Biochemist: The antibody Fv covers a largely helical surface on a hemerythrin-like metal-binding protein from Clostridium.

The target is: MKLIWEKSLEIGYPDIDNQHKELLERINYFFESVNSGATKEEVIRILDFLEKYTNDHCKLEEEIQRKYNYGKYNQQCIQHQVFRNHLQDIRYIYESYGVTGAVINYMQQKILDFWNYHIQKLDKDFGRFLKEKCKVTI

The starting design, numbered sequentially along each chain, is: VH: QVQLQQPGTDLVKPGASVKLSCKASGYDFNLYPMHWVKQRPGQGLEWIGNIIPLVDFINQNEKFKNKATLTVDKSSSTAYMHLSSLTSEDSAVYYCAILDNQLDYWGQGTTLTVSS VL: DIVMTQSQKFMSTSVGDRVSVTCKASQNVGNRVAWYQQKPGQSPKALIYSAAFRASGVPDRFTGSGSGTDFTLTISDVQSEDLTEYFCEQYLGFRLTFGGGTKLEIK

This is the structural model for those sequences.
């Protein structure tokens, strides 16, 4: 399984687009490692990255909300918190069961669900807001 | 639409066993924990345990380790709780629930009455 | 074992009041706390998750706050339908515990 970067995913804000590209690269790296037998270290590395990513992304969006008065900031932060809770749950399962095929499959599905909902739905709405706000101010 | 279907009532004798069911629909059954919760009349909610069907991952309240056994049938998207050695203390409403931040749904509950 | 304590089993209030229901965890649970409303003869209904996030369709008069060990559900402008029972719950590490419940009653 491999996620593909398409121009339609770009929202036109370089810092956010760079964060999304990094996320896609790290998810794809993890998915490739699953095909060749994911190690314990690789599982921990993706979980650590996703926790950091979620925190950095929420902080960046708070800065932009302040700058442009984005009305859906709270909804975005809610979804980031929901995902952080799921990452804690995945870590608990992993620590209890170890690195098994079933645990890896569970992780892949939860990460894919986050990518599909966050990137393909919530952040597209945010990108539409930024495009409309820039047109008005220019 | 998420639905959790439970039978409404069950009447059993002390010392017997019962298998309570919860049929799920409208979501990916394998990816979410199914929780079981007990509520005695006029009392609070008591968590029994859960199971994540995809990984067969079970967590259980120690109080219920010798009372309740949690299983799933993935092909029918049905969760089961087997209660053994029933006493009057087991008379309660038993809920199945999805208690995940993205989904939060409860069955209607099964009222179990243990009566001599 | 994480114990969730709601120290007041009953609270008296009036329509239009502001009331706060409290819950204390026996150890740090971060933000892994939910609040439920339960009306007689019904299944519980989620109001708040992650300590402070309102569930879909829940009126703005319900707010949650706190982290770590001390949590509060606040109901501003109490309505007659709010005069029912409220439970806190922790869900750290898939192991749930519920508070004993707090019933709001008409004064």
């Amino acid at each position: 399984m491999k996620l593909i970067w398409e121009k339609s995913l770009e929202i036109g804000y370089p810092d956010i687009d760079n964060q999304h590209k990094e996320l896609l690269e790290r998810i794809n790296y993890f998915f490739e490692s699953v095909n060749s037998g994911a190690t314990k270290e690789e599982v921990i590395r993706i979980l650590d990255f996703l926790e950091k990513y979620t925190n950095d992304h929420c902080k960046l969006e708070e800065e932009i909300q302040r700058k442009y008065n984005y009305g859906k900031y709270n909804q975005q932060c809610i979804q980031h918190q929901v995902f952080r809770n799921h990452l804690q749950d995945i870590r608990y399962i992993y620590e209890s069961y170890g690195v098994t095929g079933a645990v890896i499959n569970y992780m892949q599905q939860k990460i894919l669900d986050f990518w599909n909902y966050h990137i393909q739905k919530l952040d597209k709405d945010f990108g539409r807001f930024l495009k409309e706000k820039c047109k008005v101010t220019i | 639409q998420v639905q959790l279907q439970q039978p409404g009532t069950d009447l059993v004798k002390p010392g017997a066993s019962v298998k309570l069911s919860c049929k799920a629909s409208g979501y990916d059954f394998n990816l979410y924990p199914m929780h079981w919760v007990k509520q005695r009349p006029g009392q609070g909610l008591e968590w029994i345990g859960n199971i994540i069907p995809l990984v067969d991952f079970i967590n259980q309240n120690e109080k219920f380790k010798n009372k309740a056994t949690l299983t799933v049938d993935k092909s029918s998207s049905t969760a089961y709780m087997h209660l053994s050695s029933l006493t009057s203390e087991d008379s309660a409403v038993y809920y199945c629930a999805i208690l995940d931040n993205q989904l939060d749904y409860w069955g209607q509950g099964t009222t179990l009455t243990v009566s001599s | 074992d994480i114990v969730m304590t709601q120290s007041q089993k009953f609270m008296s209030t009036s329509v239009g009041d502001r009331v706060s229901v409290t819950c204390k965890a026996s150890q740090n649970v971060g933000n892994r706390v939910a609040w439920y409303q339960q009306k007689p003869g019904q299944s519980p209904k989620a109001l708040i998750y992650s300590a402070a996030f309102r569930a879909s369709g829940v009126p703005d008069r319900f707010t949650g706050s706190g982290s770590g060990t001390d949590f509060t559900l606040t109901i501003s402008d109490v309505q007659s339908e709010d005069l029912t029972e409220y439970f806190c719950e922790q869900y750290l590490g898939f192991r749930l515990t519920f508070g004993g419940g707090t019933k709001l009653e008409i004064k």

Structural biologist: That surface mixes hydrophobic residues such as I78, Y92 and Y106 with polar ones such as N85, D89 and K110. All structures and binding effects here come from computation, not measurement.

Biochemist: In heavy CDR-H2, take L to V at position 54, V to D at 55 and F to R at 57. L54 contacts target N105 and Y106, V55 contacts A102 and Y106, and F57 contacts Y92, I93, S96 and Y97. What happens to affinity?

Structural biologist: Predicted affinity falls sharply, and no reliable pose emerges. Two new charges facing a mostly hydrophobic patch are a plausible cause.

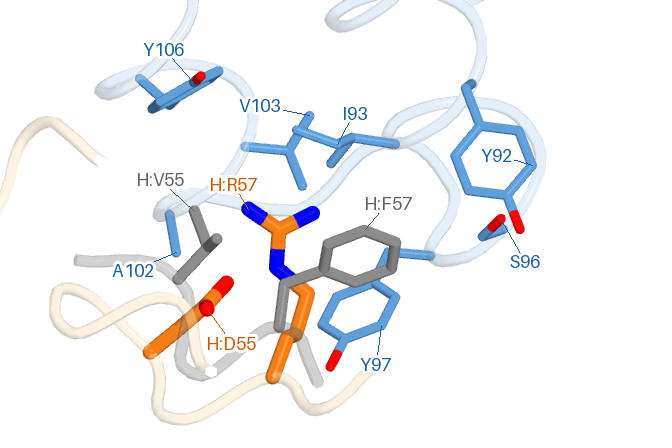
Heavy F to R at 57 and V to D at 55, overlaid on the earlier pose near target Y92, I93 and Y106, with old side chains gray, new orange and target residues blue. Each close-up shows one of several predicted models, with close polar atoms joined by dashes; some don't hold up in repeat predictions, and the text doesn't count them.

Biochemist: Next come heavy L to W at 54, heavy D to Y at 56, and light R to H at 32. Heavy L54 touches N105 and Y106, and D56 has a backbone hydrogen bond with Y97. Light R32 lies against N85, hydrogen-bonds to Q88 and salt-bridges D89. Gain, loss or wash?

Structural biologist: A large predicted loss, with no dependable pose. Histidine lacks arginine's reach and steady charge, though the added aromatics could also crowd the interface.

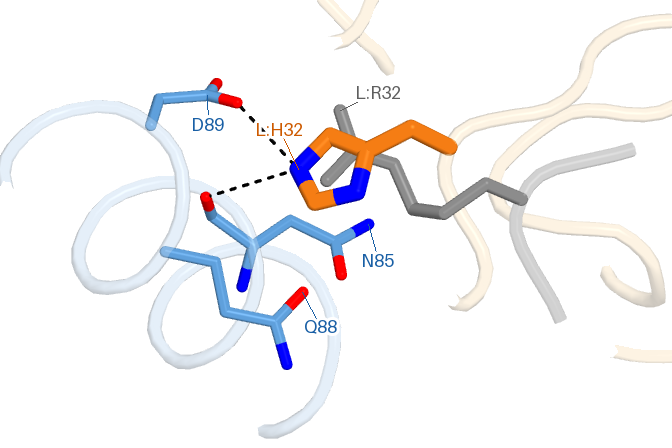
Light R to H at 32, with target N85, Q88 and D89.

Biochemist: Does complementarity improve with heavy Y to L at 32, heavy F to M at 57, and light G to Y at 93? Heavy Y32 grazes K110 and D113, F57 covers the patch around I93, and light G93 skims Y92.

Structural biologist: Yes, modelled binding improves, making this the working design. Heavy L32 grazes K110, M57 keeps Y92, I93 and Y97, and light Y93 rests against Q88 and Y92. Filling space that glycine leaves empty may help, but no substitution is isolated.

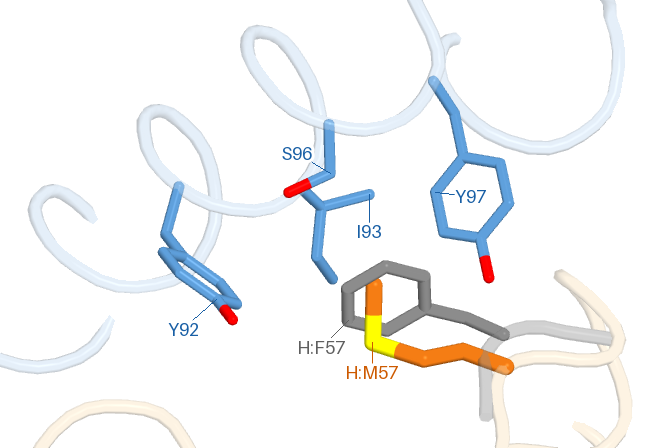
Heavy F to M at 57, with target Y92, I93, S96 and Y97.

Biochemist: Is it an upgrade to combine heavy L to N at 31, heavy L to V at 54, and light Y to F at 49? Heavy L31 contacts Q109, L54 contacts N105 and Y106, and light Y49, in the framework, brushes I78.

Structural biologist: A predicted upgrade, so all three carry forward. Heavy N31 has a backbone hydrogen bond with K110, and V54 retains Y106. Light F49 settles against I78, a natural hydrophobic pairing, and light S50 hydrogen-bonds to N85. The credit cannot be divided.

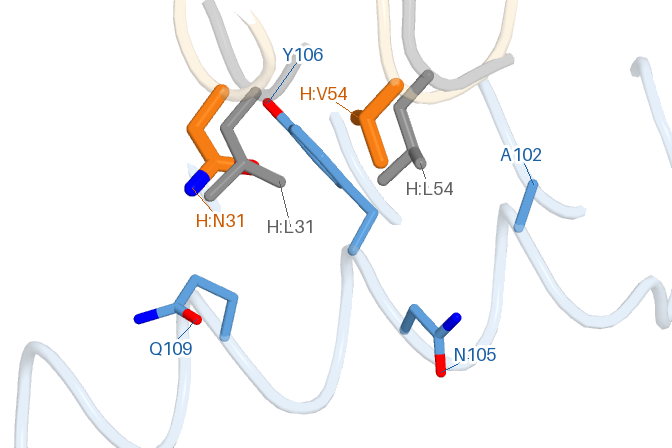
Heavy L to N at 31 and L to V at 54, with target N105, Y106 and Q109.

Biochemist: Light F53 contacts C77, I78 and Q81, while light Y91 just reaches N85. Do F to L at 53 and Y to K at 91 weaken or strengthen association?

Structural biologist: Neither, by prediction, so the working design stands. L53 keeps I78 and Q81, and K91 finds no steady partner. Leucine apparently supplies enough hydrophobic surface.

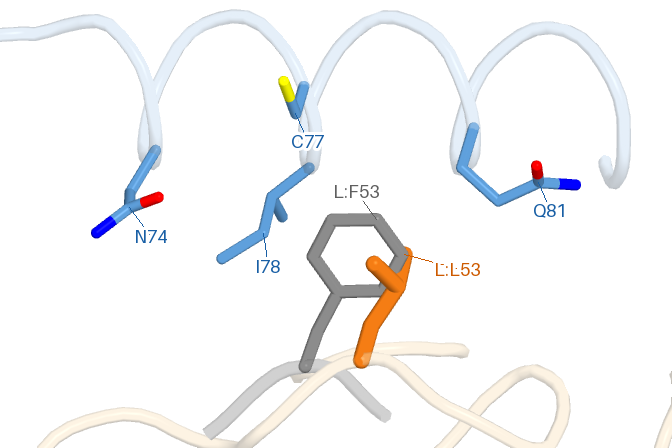
Light F to L at 53, with target C77, I78 and Q81.

Biochemist: What about heavy D to G at 56, with light R to L at 32 and Y to K at 93? Heavy D56 now lacks steady contacts, light R32 holds N85, Q88 and D89, and Y93 meets Q88, D89 and Y92.

Structural biologist: Computed affinity drops greatly. Heavy G56 brushes Y97, light L32 only grazes N85 and Q88, and K93 keeps just Y92. Target D89 loses its salt bridge and has the like charge of heavy D100 nearby, which probably contributes.

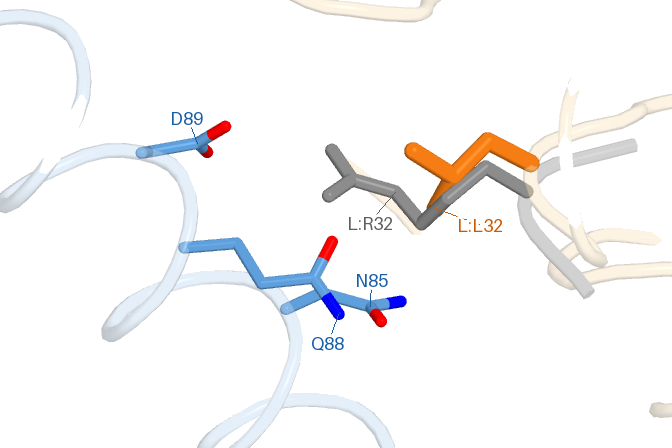
Light R to L at 32, with target N85, Q88 and D89.

Biochemist: Heavy N31 has its backbone bond with K110, and heavy P33 has no steady contact. Are N to R at 31 and P to Y at 33 a gain, loss or wash?

Structural biologist: A predicted gain, and both join the working design. R31 lies along Q109 and salt-bridges D113, despite the positive K110 nearby. Y33 both packs against and hydrogen-bonds to Y106, and heavy N30 gains a backbone bond with Q109. Either longer side chain could help by reaching new partners.

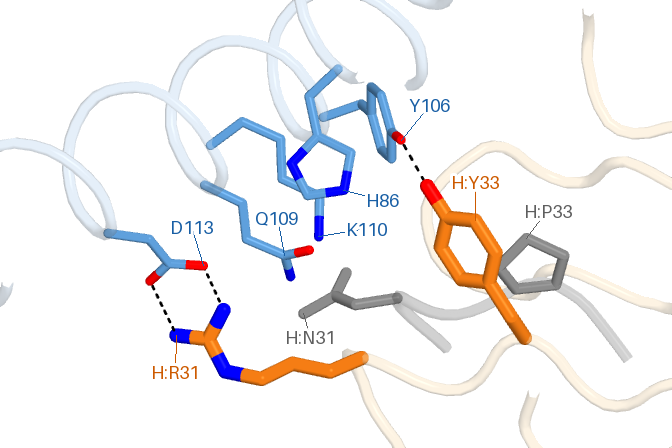
Heavy N to R at 31 and P to Y at 33, with target Y106, Q109, K110 and D113.

Biochemist: Do heavy I to L at 52 and Q to T at 102 improve the fit? I52 now has no steady contact, and Q102 skims Q79 and V82.

Structural biologist: No, modelled binding worsens. L52 reaches Y106, and T102 skims I78 and V82. However, heavy V55 loses Y106, and the hydrogen bonds from heavy N30 and light S50 disappear. The new contact seems to cost existing ones.

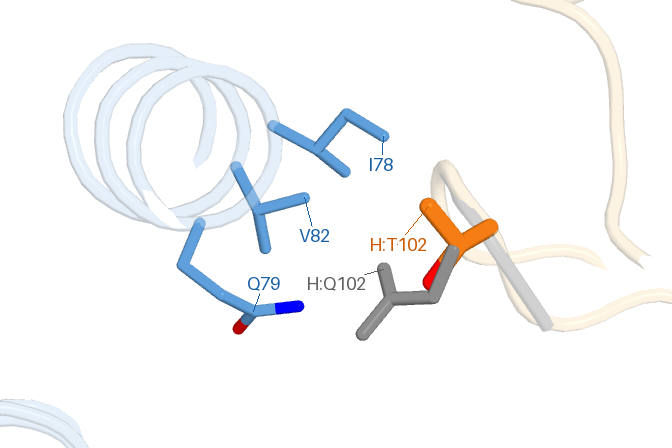
Heavy Q to T at 102, with target I78, Q79 and V82.

Biochemist: Consider heavy R to K at 31, heavy D to T at 100, and light R to E at 32. Heavy R31 pairs with D113, D100 hydrogen-bonds to H86, and light R32 pairs with D89. An upgrade?

Structural biologist: A steep predicted downgrade, without a trustworthy pose. Glutamate would face the like-charged D89, a likely problem, although all three polar contacts change together.

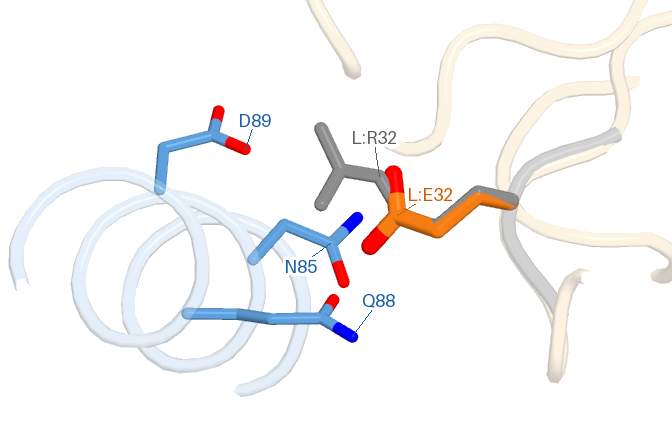
Light R to E at 32, overlaid on the earlier pose near target N85, Q88 and D89.

Biochemist: Heavy V54 rests on Y106, I52 lacks a steady partner, and Q102 skims Q79 and V82. Does V to F at 54, with I to L at 52 and Q to T at 102, strengthen association or weaken it?

Structural biologist: It weakens greatly in the prediction. L52 and T102 sit as in their earlier variant, while F54 trades Y106 for N105. That pair alone does less harm, suggesting phenylalanine is too bulky here.

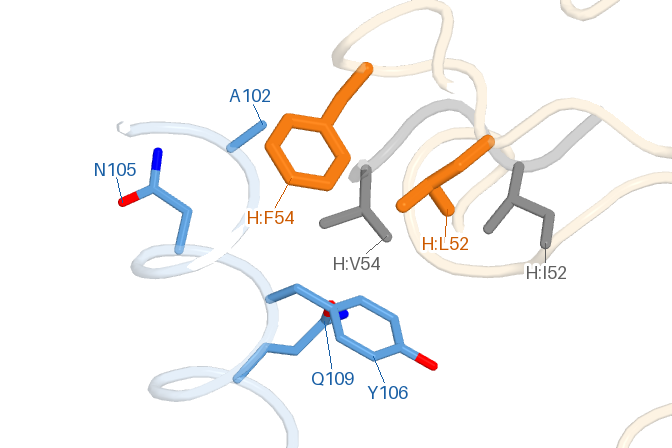
Heavy V to F at 54 and I to L at 52, with target N105 and Y106.

Biochemist: Heavy D100 packs against and hydrogen-bonds to H86, and light Y93 contacts Q88 and Y92. What do heavy D to S at 100 and light Y to F at 93 do to affinity?

Structural biologist: They reduce predicted affinity greatly. F93 keeps both partners, but S100 scarcely reaches H86, and contacts with N85 and I78 are lost elsewhere. That points toward losing the aspartate, without isolating it.

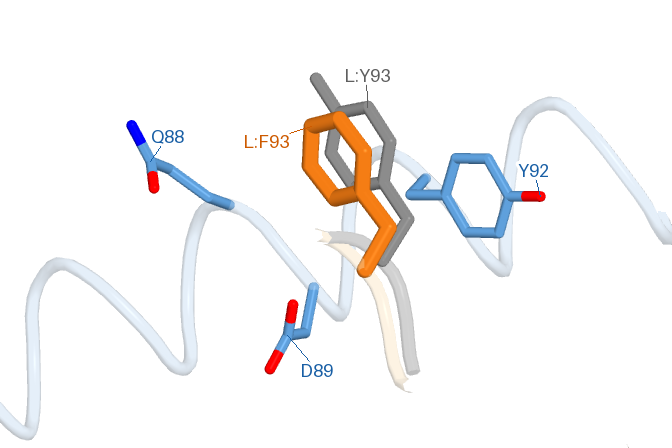
Light Y to F at 93, with target Q88, D89 and Y92.

Biochemist: Take heavy V to S at 54 and V to L at 55, both against Y106, plus light Y to Q at 93, against Q88 and Y92. Gain, loss or wash?

Structural biologist: A computed wash, so none is kept. Heavy S54 grazes A102 and Y106, L55 spans I93 and Y106, and light Q93 retains Y92. Leucine's extra reach may offset the losses.

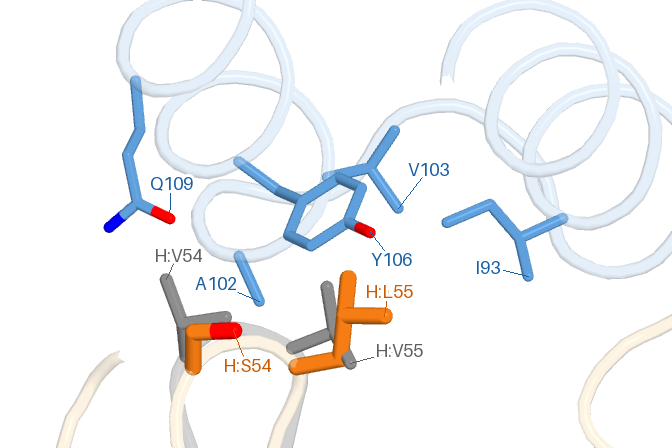
Heavy V to L at 55 and V to S at 54, with target I93, A102 and Y106.

Biochemist: Does complementarity improve with heavy V to W at 55, heavy M to V at 57, and light R to Y at 32? Heavy V55 touches Y106, M57 touches I93, and light R32 holds N85, Q88 and D89.

Structural biologist: No, predicted binding is far worse, and the pose is uncertain. Tyrosine cannot salt-bridge D89, and tryptophan may crowd Y106.

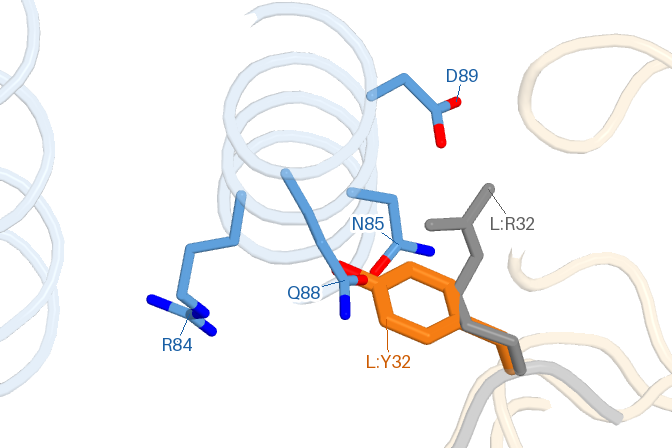
Light R to Y at 32, overlaid on the earlier pose near target N85, Q88 and D89.

Biochemist: Heavy N101 contacts V82 and hydrogen-bonds to N85, and light F53 covers C77, I78 and Q81. Are heavy N to L at 101 and light F to W at 53 an upgrade?

Structural biologist: A large predicted downgrade. L101 contacts V82, N85 and H86 but loses the hydrogen bond, and W53 keeps only I78. Heavy D100 leaves H86 for a salt bridge with K110. Disrupted central hydrogen bonds may outweigh that gain.

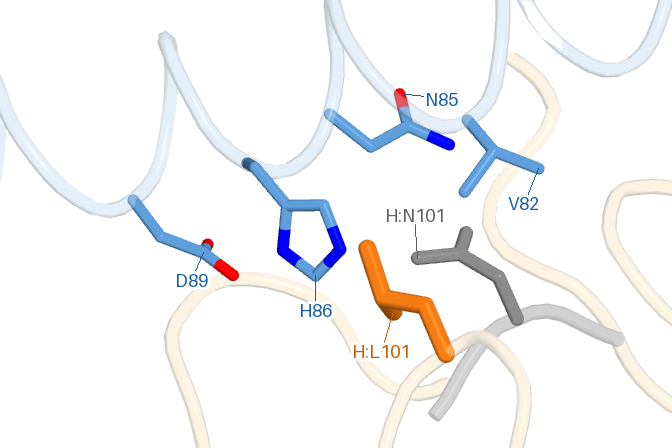
Heavy N to L at 101, with target V82, N85 and H86.

Biochemist: Which design is best overall?

Structural biologist: The one carrying heavy R31, L32, Y33, V54 and M57 with light F49 and Y93. Its modelled interface is confident, and its predicted binding far exceeds the start's.

Its sequence is: VH: QVQLQQPGTDLVKPGASVKLSCKASGYDFNRLYMHWVKQRPGQGLEWIGNIIPVVDMINQNEKFKNKATLTVDKSSSTAYMHLSSLTSEDSAVYYCAILDNQLDYWGQGTTLTVSS VL: DIVMTQSQKFMSTSVGDRVSVTCKASQNVGNRVAWYQQKPGQSPKALIFSAAFRASGVPDRFTGSGSGTDFTLTISDVQSEDLTEYFCEQYLYFRLTFGGGTKLEIK

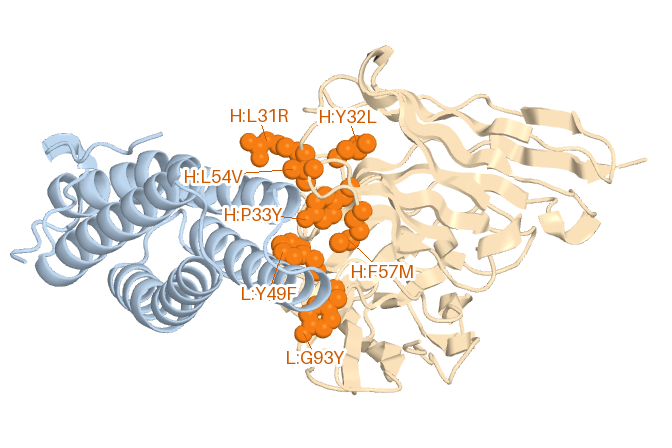
The final complex, with the target pale blue, the binder pale orange and side chains that differ from the start as orange spheres.

Biochemist: What does this target want?

Structural biologist: The predictions favor a polar center: light R32 for target N85, Q88 and D89, heavy D100 for H86, and heavy N101 for N85. Every variant replacing one fares far worse, though always alongside other substitutions.

Around it, they favor heavy R31 reaching D113, heavy Y33 and modest side chains at heavy 54 and 55 against Y106, and hydrophobic heavy M57 against I93. Light F49 and phenylalanine or leucine at light 53 cover I78, while light Y93 and F94 cover Y92.

They argue against large aromatics at heavy 54 or 55, charges facing the I93 and Y106 patch, an acid opposite D89, and trading central hydrogen bonds for hydrophobic bulk.